The binder covered a face of its target where an exposed β-strand ran beside helices, offering backbone for hydrogen bonding, a patch of hydrophobic side chains and several polar groups. The target was a type II toxin-antitoxin system RelE/ParE family toxin from Planctomycetota, possibly a single domain of it, and the binder was an antibody Fv. Nothing was measured in the laboratory: every structure and outcome here came from computational prediction.

Target sequence: MSLPVVLGPRAQADLRDAFTWYEQQQAGLGRRCLADIGVTFRHIGLFPQGYQQVEGDVRAAPTHRFPYRVYYRLLANEVYVLGVLPDRTDPRHHQRRLARD

Starting design: VH: DVQLQESGPSLVKPSQTLSLTCSVTGDSIGNGIWSWIRKFPGNRLEYMGYVFTEEAFHYNPSLKSRISITRDTSKNQYYLDLNSVTTEDTATYYCANNDLEYWGQGTLVTVSA VL: DIVLTQSPATLSVTPGNSVSLSCRASQSVDNYLHWYQQKSHESPRLLIKAVSERVSGIPSRFSGSGSGTDFTLSINSVETEDFGMYFCQQSNNANYTFGGGTKLEIK

A model of the two together, with the target as the first chain:
Amino acid sequence: MSLPVVLGPRAQADLRDAFTWYEQQQAGLGRRCLADIGVTFRHIGLFPQGYQQVEGDVRAAPTHRFPYRVYYRLLANEVYVLGVLPDRTDPRHHQRRLARD
Amino acid sequence: DVQLQESGPSLVKPSQTLSLTCSVTGDSIGNGIWSWIRKFPGNRLEYMGYVFTEEAFHYNPSLKSRISITRDTSKNQYYLDLNSVTTEDTATYYCANNDLEYWGQGTLVTVSA
Amino acid sequence: DIVLTQSPATLSVTPGNSVSLSCRASQSVDNYLHWYQQKSHESPRLLIKAVSERVSGIPSRFSGSGSGTDFTLSINSVETEDFGMYFCQQSNNANYTFGGGTKLEIK
């Protein structure tokens, strides 16, 4: 029913970067970020054609609570995640991010 | 510090399922990606696969019909199941994070009649 | 699978001398190439990640170089604690592979 979700090397590094960034902001926030990304992975596995193609055969799915997009390809027997990158900046989120830097 | 420790039988008979547990301390397994590696006699290392979540995992294609890697976040453990073993599965089995930076001590599993 | 070929298979050296260990990949692995040391009865120890990034706590006598398909681990002024097996490993895709290893032994 659900396709397995396979993480490419860029995606694995992106997960670590996301965890590290939010965990530095507040203990436990990195875990919540990874959990939110994991929910998005589950939705992609259930509905691999349900998200918009953004370039060629690459699709993008937004996370819900954290500002990320999951970029992936649909392969014959799996979803291949290419990256997990920050979403386009909301002005409010941009200001908070800059203040933390 | 993150610490990993393998546990399970040291002897398994051919055609049975090899089942190992990795217990993780110093970090929650929900915070990372966790893997199994084995070392055959003669110093050949083989990556077996990883688990991130129940939906996000990967298995070495040479093992894909026989292998399962699962986790239990409430126990902070993850598991290796390898079905239908033969003597060629005799190896030292390691658990590790998927960056292969933190490794368990390794456990020798012998497959013998 | 991406095949990693390490040479030489065995390298005998007198402590104090310097050595280089080779790892060649059957196809490009970008900078996703890593080096490990494994001594008898121990788990592998990550030395160098991403070609040249020395892991915290690894002595500066270890260094890595290369790109694409051709990679080198260098050990300047080998010490007696450095003897053991050395493996390269690629993570360019989810099917990680290891080289066959180089045994560094005392002359």

Residues are numbered sequentially along each chain, without an antibody numbering scheme. Binder residues are marked heavy-chain or light-chain, and all others belong to the target.

In the starting model, CDR-H2 lay along the target's strand. The backbones of heavy-chain Glu55 and Phe57 hydrogen-bonded to that of Val5, while heavy-chain Phe57 also rested on Pro4 and heavy-chain His58 on Val6. The other heavy-chain loops reached the helices, and the light chain met Pro9 and Gln12.

## Variant 1: heavy-chain L100F

The heavy-chain mutation L100F gave a predicted gain. Position 100 lay in CDR-H3, and neither leucine nor phenylalanine kept a steady contact with the target, so the contacts did not explain the result. The aromatic ring may have supported the loop from within the antibody, next to the target-facing heavy-chain Asn98 and Asp99. This variant became the best design so far, and L100F was carried forward.

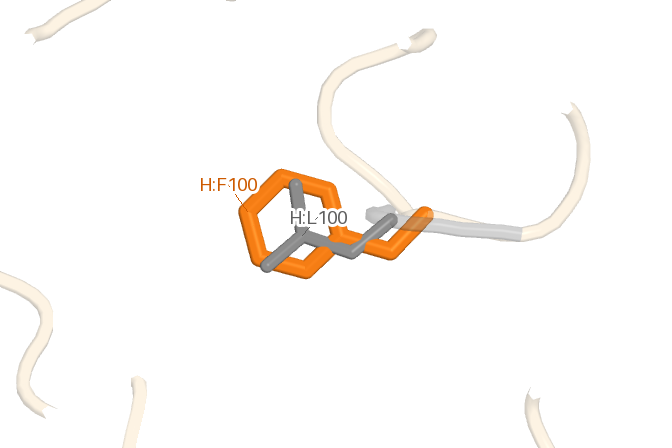
Heavy-chain L100F, with the old side chain in gray and the new one in orange; target residues, blue in these close-ups, were too distant to be drawn here. Each close-up shows one of several predicted models, with close polar atoms joined by dashes; a bond that most other predictions lack is treated as absent in the text.

## Variant 2: heavy-chain A56G and light-chain Y96K

Combining heavy-chain A56G with light-chain Y96K led to a large predicted loss. Heavy-chain Ala56, in CDR-H2, had rested against Val5, and light-chain Tyr96, in CDR-L3, had hydrogen-bonded to Gln12. The variant could not be placed reliably on the target. Glycine removed a methyl group and may have loosened the segment paired with the strand, while lysine put a flexible, charged chain where a rigid phenol had been. Either could have been responsible, and neither was kept.

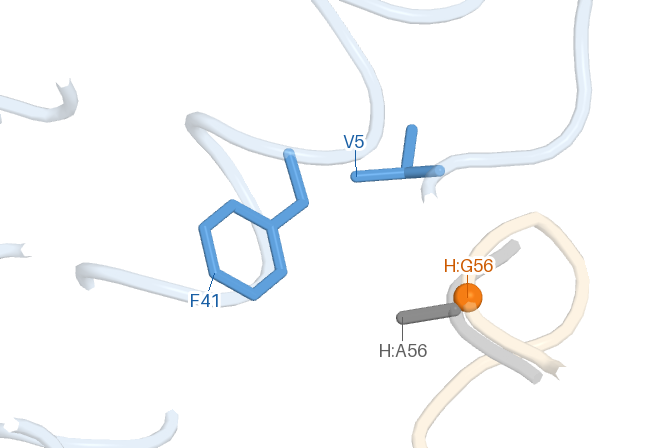
Heavy-chain A56G beside target Val5 and Phe41.

## Variant 3: heavy-chain F52I

A large predicted loss followed heavy-chain F52I. From CDR-H2, the phenylalanine had nestled among Leu7, Leu15, Leu34 and Phe41, where the strand and helices formed a shared hydrophobic patch. With isoleucine, the binder's position became uncertain. Isoleucine is also hydrophobic, but it is shorter and branches close to the backbone, so it probably could not fill the space occupied by a broad, flat ring. Heavy-chain Phe52 stayed.

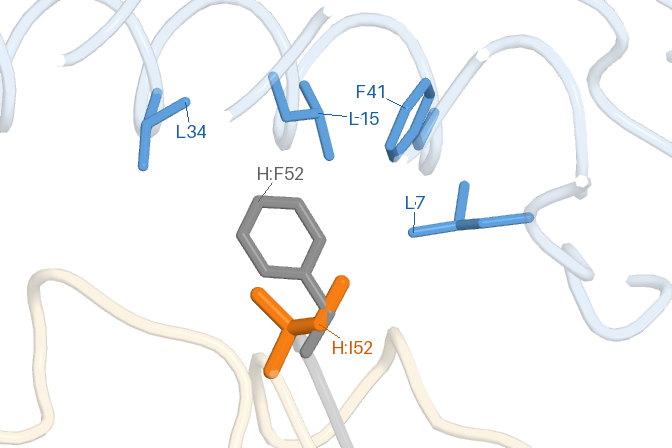
Heavy-chain F52I laid onto the earlier design's pose, among target Leu7, Leu15, Leu34 and Phe41.

## Variant 4: heavy-chain D99V

Heavy-chain D99V produced a large predicted loss. The CDR-H3 aspartate had lain against Arg16 and formed a salt bridge with it. Valine still touched the arginine but offered no negative charge, and light-chain Tyr32 also lost its contact with Pro9. The likely lesson was that mere contact with Arg16 could not replace charge pairing. The aspartate was retained.

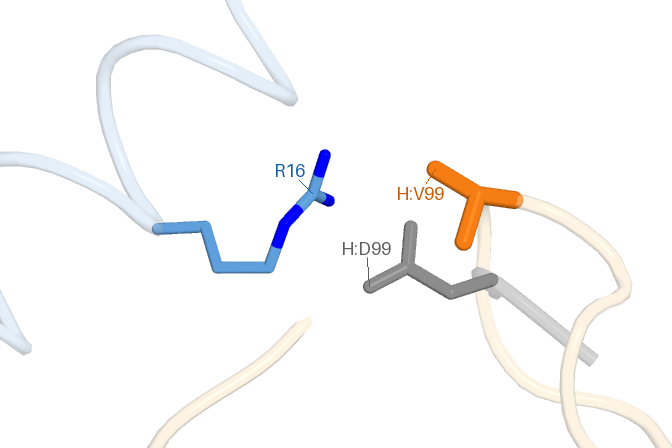
Heavy-chain D99V next to target Arg16.

## Variant 5: heavy-chain F52I and E55D

Pairing heavy-chain F52I with heavy-chain E55D resulted in a large predicted loss. Besides its backbone bond to Val5, heavy-chain Glu55 had leaned on Arg42, and aspartate preserved its charge on a shorter side chain. No dependable arrangement of the complex emerged. Because removing the ring from the hydrophobic patch had already had that effect alone, this variant said little about E55D, except that it did not compensate. Both mutations were dropped.

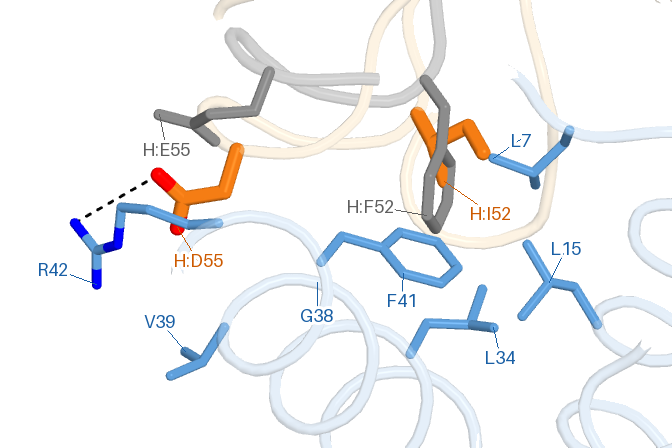
Heavy-chain F52I and E55D with target Leu7, Leu15, Leu34, Gly38, Val39, Phe41 and Arg42.

## Variant 6: heavy-chain N31L

With heavy-chain N31L, the outcome was a large predicted loss. In the best design so far, this CDR-H1 asparagine touched Phe19 and Arg31. Leucine kept only Phe19, and the binder shifted. Heavy-chain Tyr50 moved its hydrogen bond from the backbone of Leu7 to that of Val5, and both it and heavy-chain Phe52 stopped packing against Leu7. New contacts, from heavy-chain Ile33 to Leu7 and heavy-chain His58 to Pro4, evidently did not make up for this. A polar amide may have suited the neighborhood of Arg31 better than a hydrocarbon of similar size, and the asparagine remained.

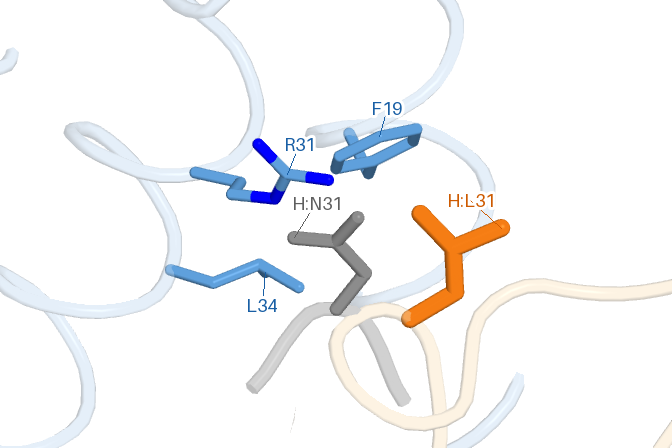
Heavy-chain N31L near target Phe19, Arg31 and Leu34.

## Variant 7: heavy-chain G32V and light-chain Y96S

Heavy-chain G32V together with light-chain Y96S brought a large predicted loss. The CDR-H1 glycine had only grazed Leu34, whereas valine pressed against both Leu34 and Phe19, and neighboring heavy-chain Asn31 lost touch with Phe19. Serine at light-chain position 96, much shorter than tyrosine, no longer bonded to Gln12. Crowding in CDR-H1, the missing hydrogen bond or both may have outweighed the added hydrophobic contact. The pair was discarded.

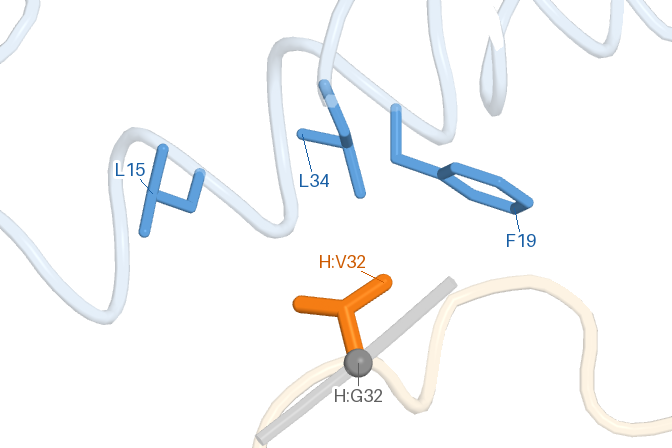
Heavy-chain G32V facing target Leu15, Phe19 and Leu34.

## Variant 8: heavy-chain N31H and Y50F

The heavy-chain mutations N31H and Y50F came out as a large predicted loss. Histidine placed a bulkier ring at the position beside Phe19 and Arg31. Phenylalanine kept the CDR-H2 ring that had rested on Leu7 but lacked the hydroxyl needed to hydrogen-bond to that residue's backbone. The binder found no well-defined placement. Losing the hydroxyl was a plausible cause, although its effect could not be separated from that of the histidine. Neither mutation went forward.

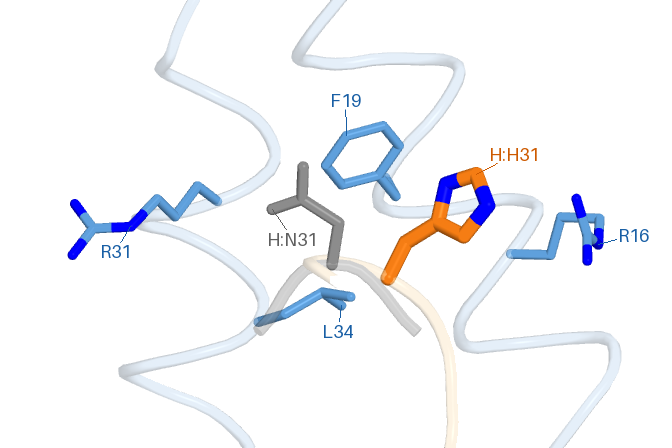
Heavy-chain N31H with target Arg16, Phe19, Arg31 and Leu34.

## Variant 9: light-chain N95H

Light-chain N95H left the prediction essentially unchanged. Although it sat in CDR-L3 beside light-chain Tyr96, position 95 made no lasting contact with the target as either asparagine or histidine. It seemed to have room for a different polar side chain without benefiting from it. The best design so far kept its asparagine.

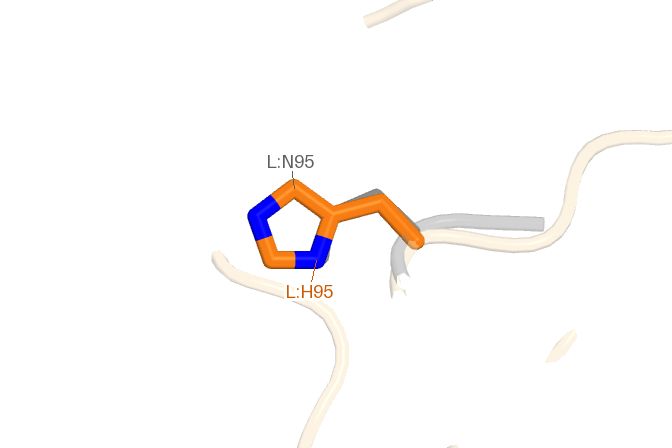
Light-chain N95H, with no target residue near enough to be drawn.

## Variant 10: heavy-chain E55W and light-chain Y32I

Heavy-chain E55W and light-chain Y32I together made no appreciable predicted difference. Tryptophan preserved both the backbone bond to Val5 and the packing against Arg42, while isoleucine in CDR-L1 gave up the tyrosine's contact with Pro9. Backbone hydrogen bonds do not require a particular side chain, and an indole can lie along an arginine, which may explain why the negative charge appeared dispensable. A gain from one mutation could also have masked a loss from the other. Neither was adopted.

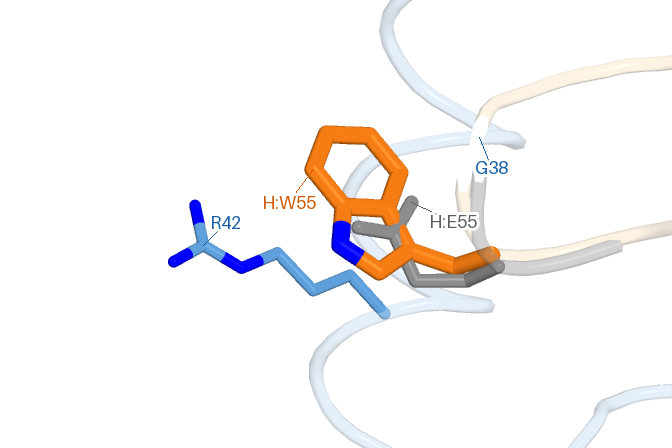
Heavy-chain E55W alongside target Gly38 and Arg42.

## Variant 11: light-chain S91L

The light-chain mutation S91L caused a large predicted loss. Serine and leucine at this CDR-L3 position each made only glancing contact with Pro9, so target contacts offered no explanation. The larger side chain may have crowded the antibody's own loops near the junction of its chains. The serine was left in place.

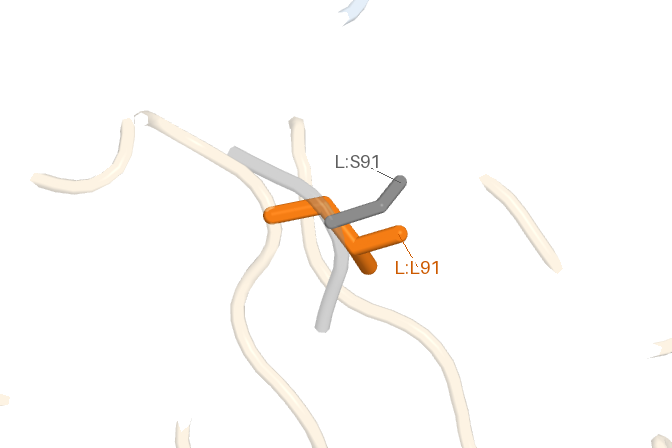
Light-chain S91L, with no target residue within drawing range.

## Variant 12: heavy-chain Y50L

For heavy-chain Y50L, the result was a large predicted loss. Tyrosine had both packed against Leu7 and hydrogen-bonded to its backbone. Leucine held no steady contact with the target, and the binder moved from its earlier position. Lacking the ring's reach and the hydroxyl at its tip, leucine probably could not secure the strand. The tyrosine was kept.

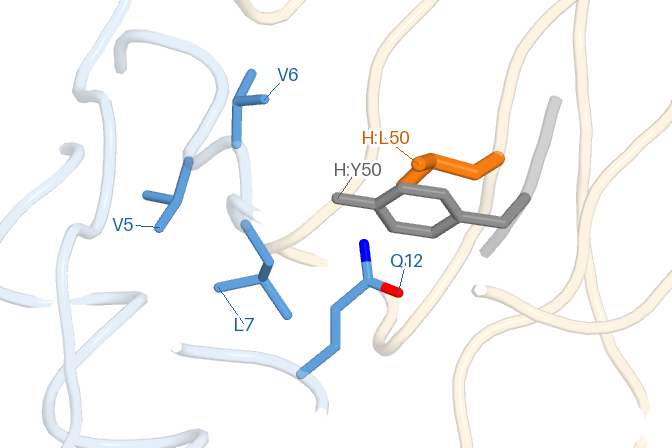
Heavy-chain Y50L near target Val5, Val6, Leu7 and Gln12.

## Variant 13: heavy-chain G32S and light-chain A94P

Heavy-chain G32S combined with light-chain A94P yielded a predicted gain. The glycine's faint contact with Leu34 disappeared, and serine formed no steady one. In CDR-L3, alanine had merely brushed Val6 and Leu7, whereas proline packed against the strand residues Val6 and Tyr80. Proline's ring adds nonpolar surface and restricts the backbone, which made it the more evident candidate, but neither mutation was tried alone. Both were carried forward with heavy-chain L100F as the new best design so far.

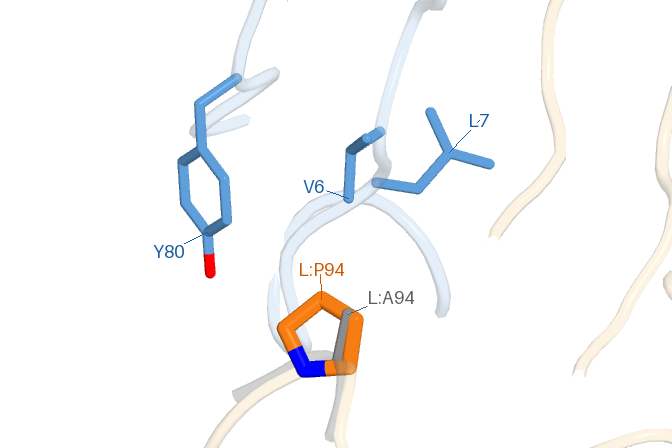
Light-chain A94P with target Val6, Leu7 and Tyr80.

## Variant 14: heavy-chain I33K and N98S

Introducing heavy-chain I33K and N98S gave a large predicted loss. Both original residues had engaged Gln12, the CDR-H1 isoleucine by packing and the CDR-H3 asparagine through a hydrogen bond. The modelled complex now lacked a trustworthy orientation. Lysine may have brought an unpaired charge close to the hydrophobic patch, and serine may have been too short to reach Gln12. Their separate effects were unknown, and both were set aside.

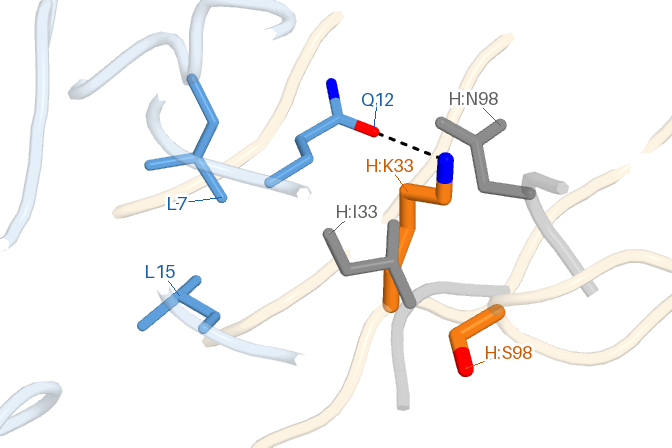
Heavy-chain I33K and N98S around target Leu7, Gln12 and Leu15.

## Variant 15: heavy-chain Y50S

Heavy-chain Y50S registered a large predicted loss. In place of the tyrosine's packing and hydrogen bond at Leu7, there was no clearly defined binding mode. Serine has a hydroxyl but holds it close to its own backbone, with no ring. Taken with the leucine result, and less directly the phenylalanine one, this suggested that the site needed a hydroxyl presented at the end of a long, rigid side chain. Tyrosine again stayed.

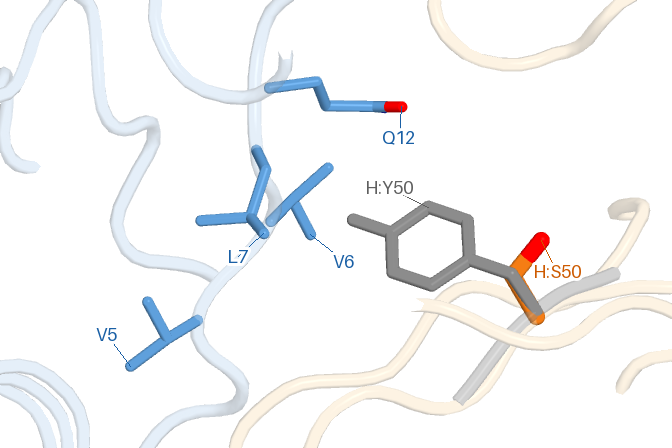
Heavy-chain Y50S laid onto the earlier design's pose, with target Val5, Val6, Leu7 and Gln12.

## What the predictions favored

The best design overall was variant 13, carrying heavy-chain G32S and L100F and light-chain A94P. It showed a large predicted gain over the start, and its interface was modelled with confidence.

Final design: VH: DVQLQESGPSLVKPSQTLSLTCSVTGDSIGNSIWSWIRKFPGNRLEYMGYVFTEEAFHYNPSLKSRISITRDTSKNQYYLDLNSVTTEDTATYYCANNDFEYWGQGTLVTVSA VL: DIVLTQSPATLSVTPGNSVSLSCRASQSVDNYLHWYQQKSHESPRLLIKAVSERVSGIPSRFSGSGSGTDFTLSINSVETEDFGMYFCQQSNNPNYTFGGGTKLEIK

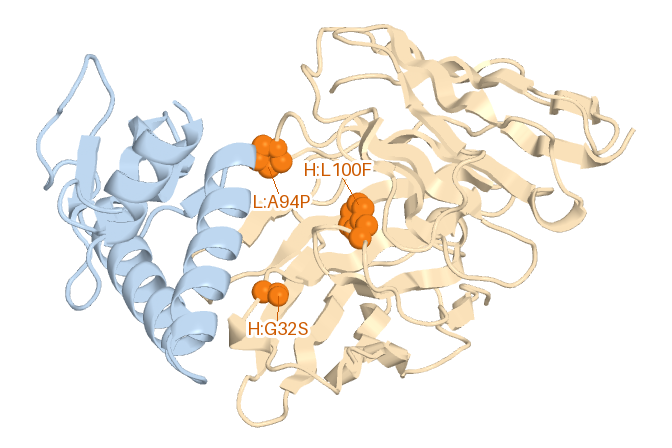
The final complex, with the target in pale blue, the binder in pale orange and the side chains that differ from the start as orange spheres.

The predictions favored an interface centered on CDR-H2, with its backbone paired to Val5, heavy-chain Tyr50 bonded to the backbone of Leu7, and the ring of heavy-chain Phe52 among Leu7, Leu15, Leu34 and Phe41. On the helices, they favored a negative charge at heavy-chain position 99 for Arg16 and a small polar amide at heavy-chain position 31 beside Phe19. Keeping heavy-chain Ile33, heavy-chain Asn98 and light-chain Tyr96 around Gln12 also appeared preferable, although these were only changed in pairs.

The gains came at the margins, with phenylalanine at heavy-chain position 100 and with light-chain Pro94 against Val6 and Tyr80, accompanied by heavy-chain Ser32. Light-chain position 95 seemed tolerant, as did heavy-chain position 55 and light-chain position 32 when changed together. The predictions argued against shrinking the aromatics at heavy-chain positions 50 and 52, replacing heavy-chain Asn31 or Asp99 with hydrophobic residues, and adding bulk at light-chain position 91.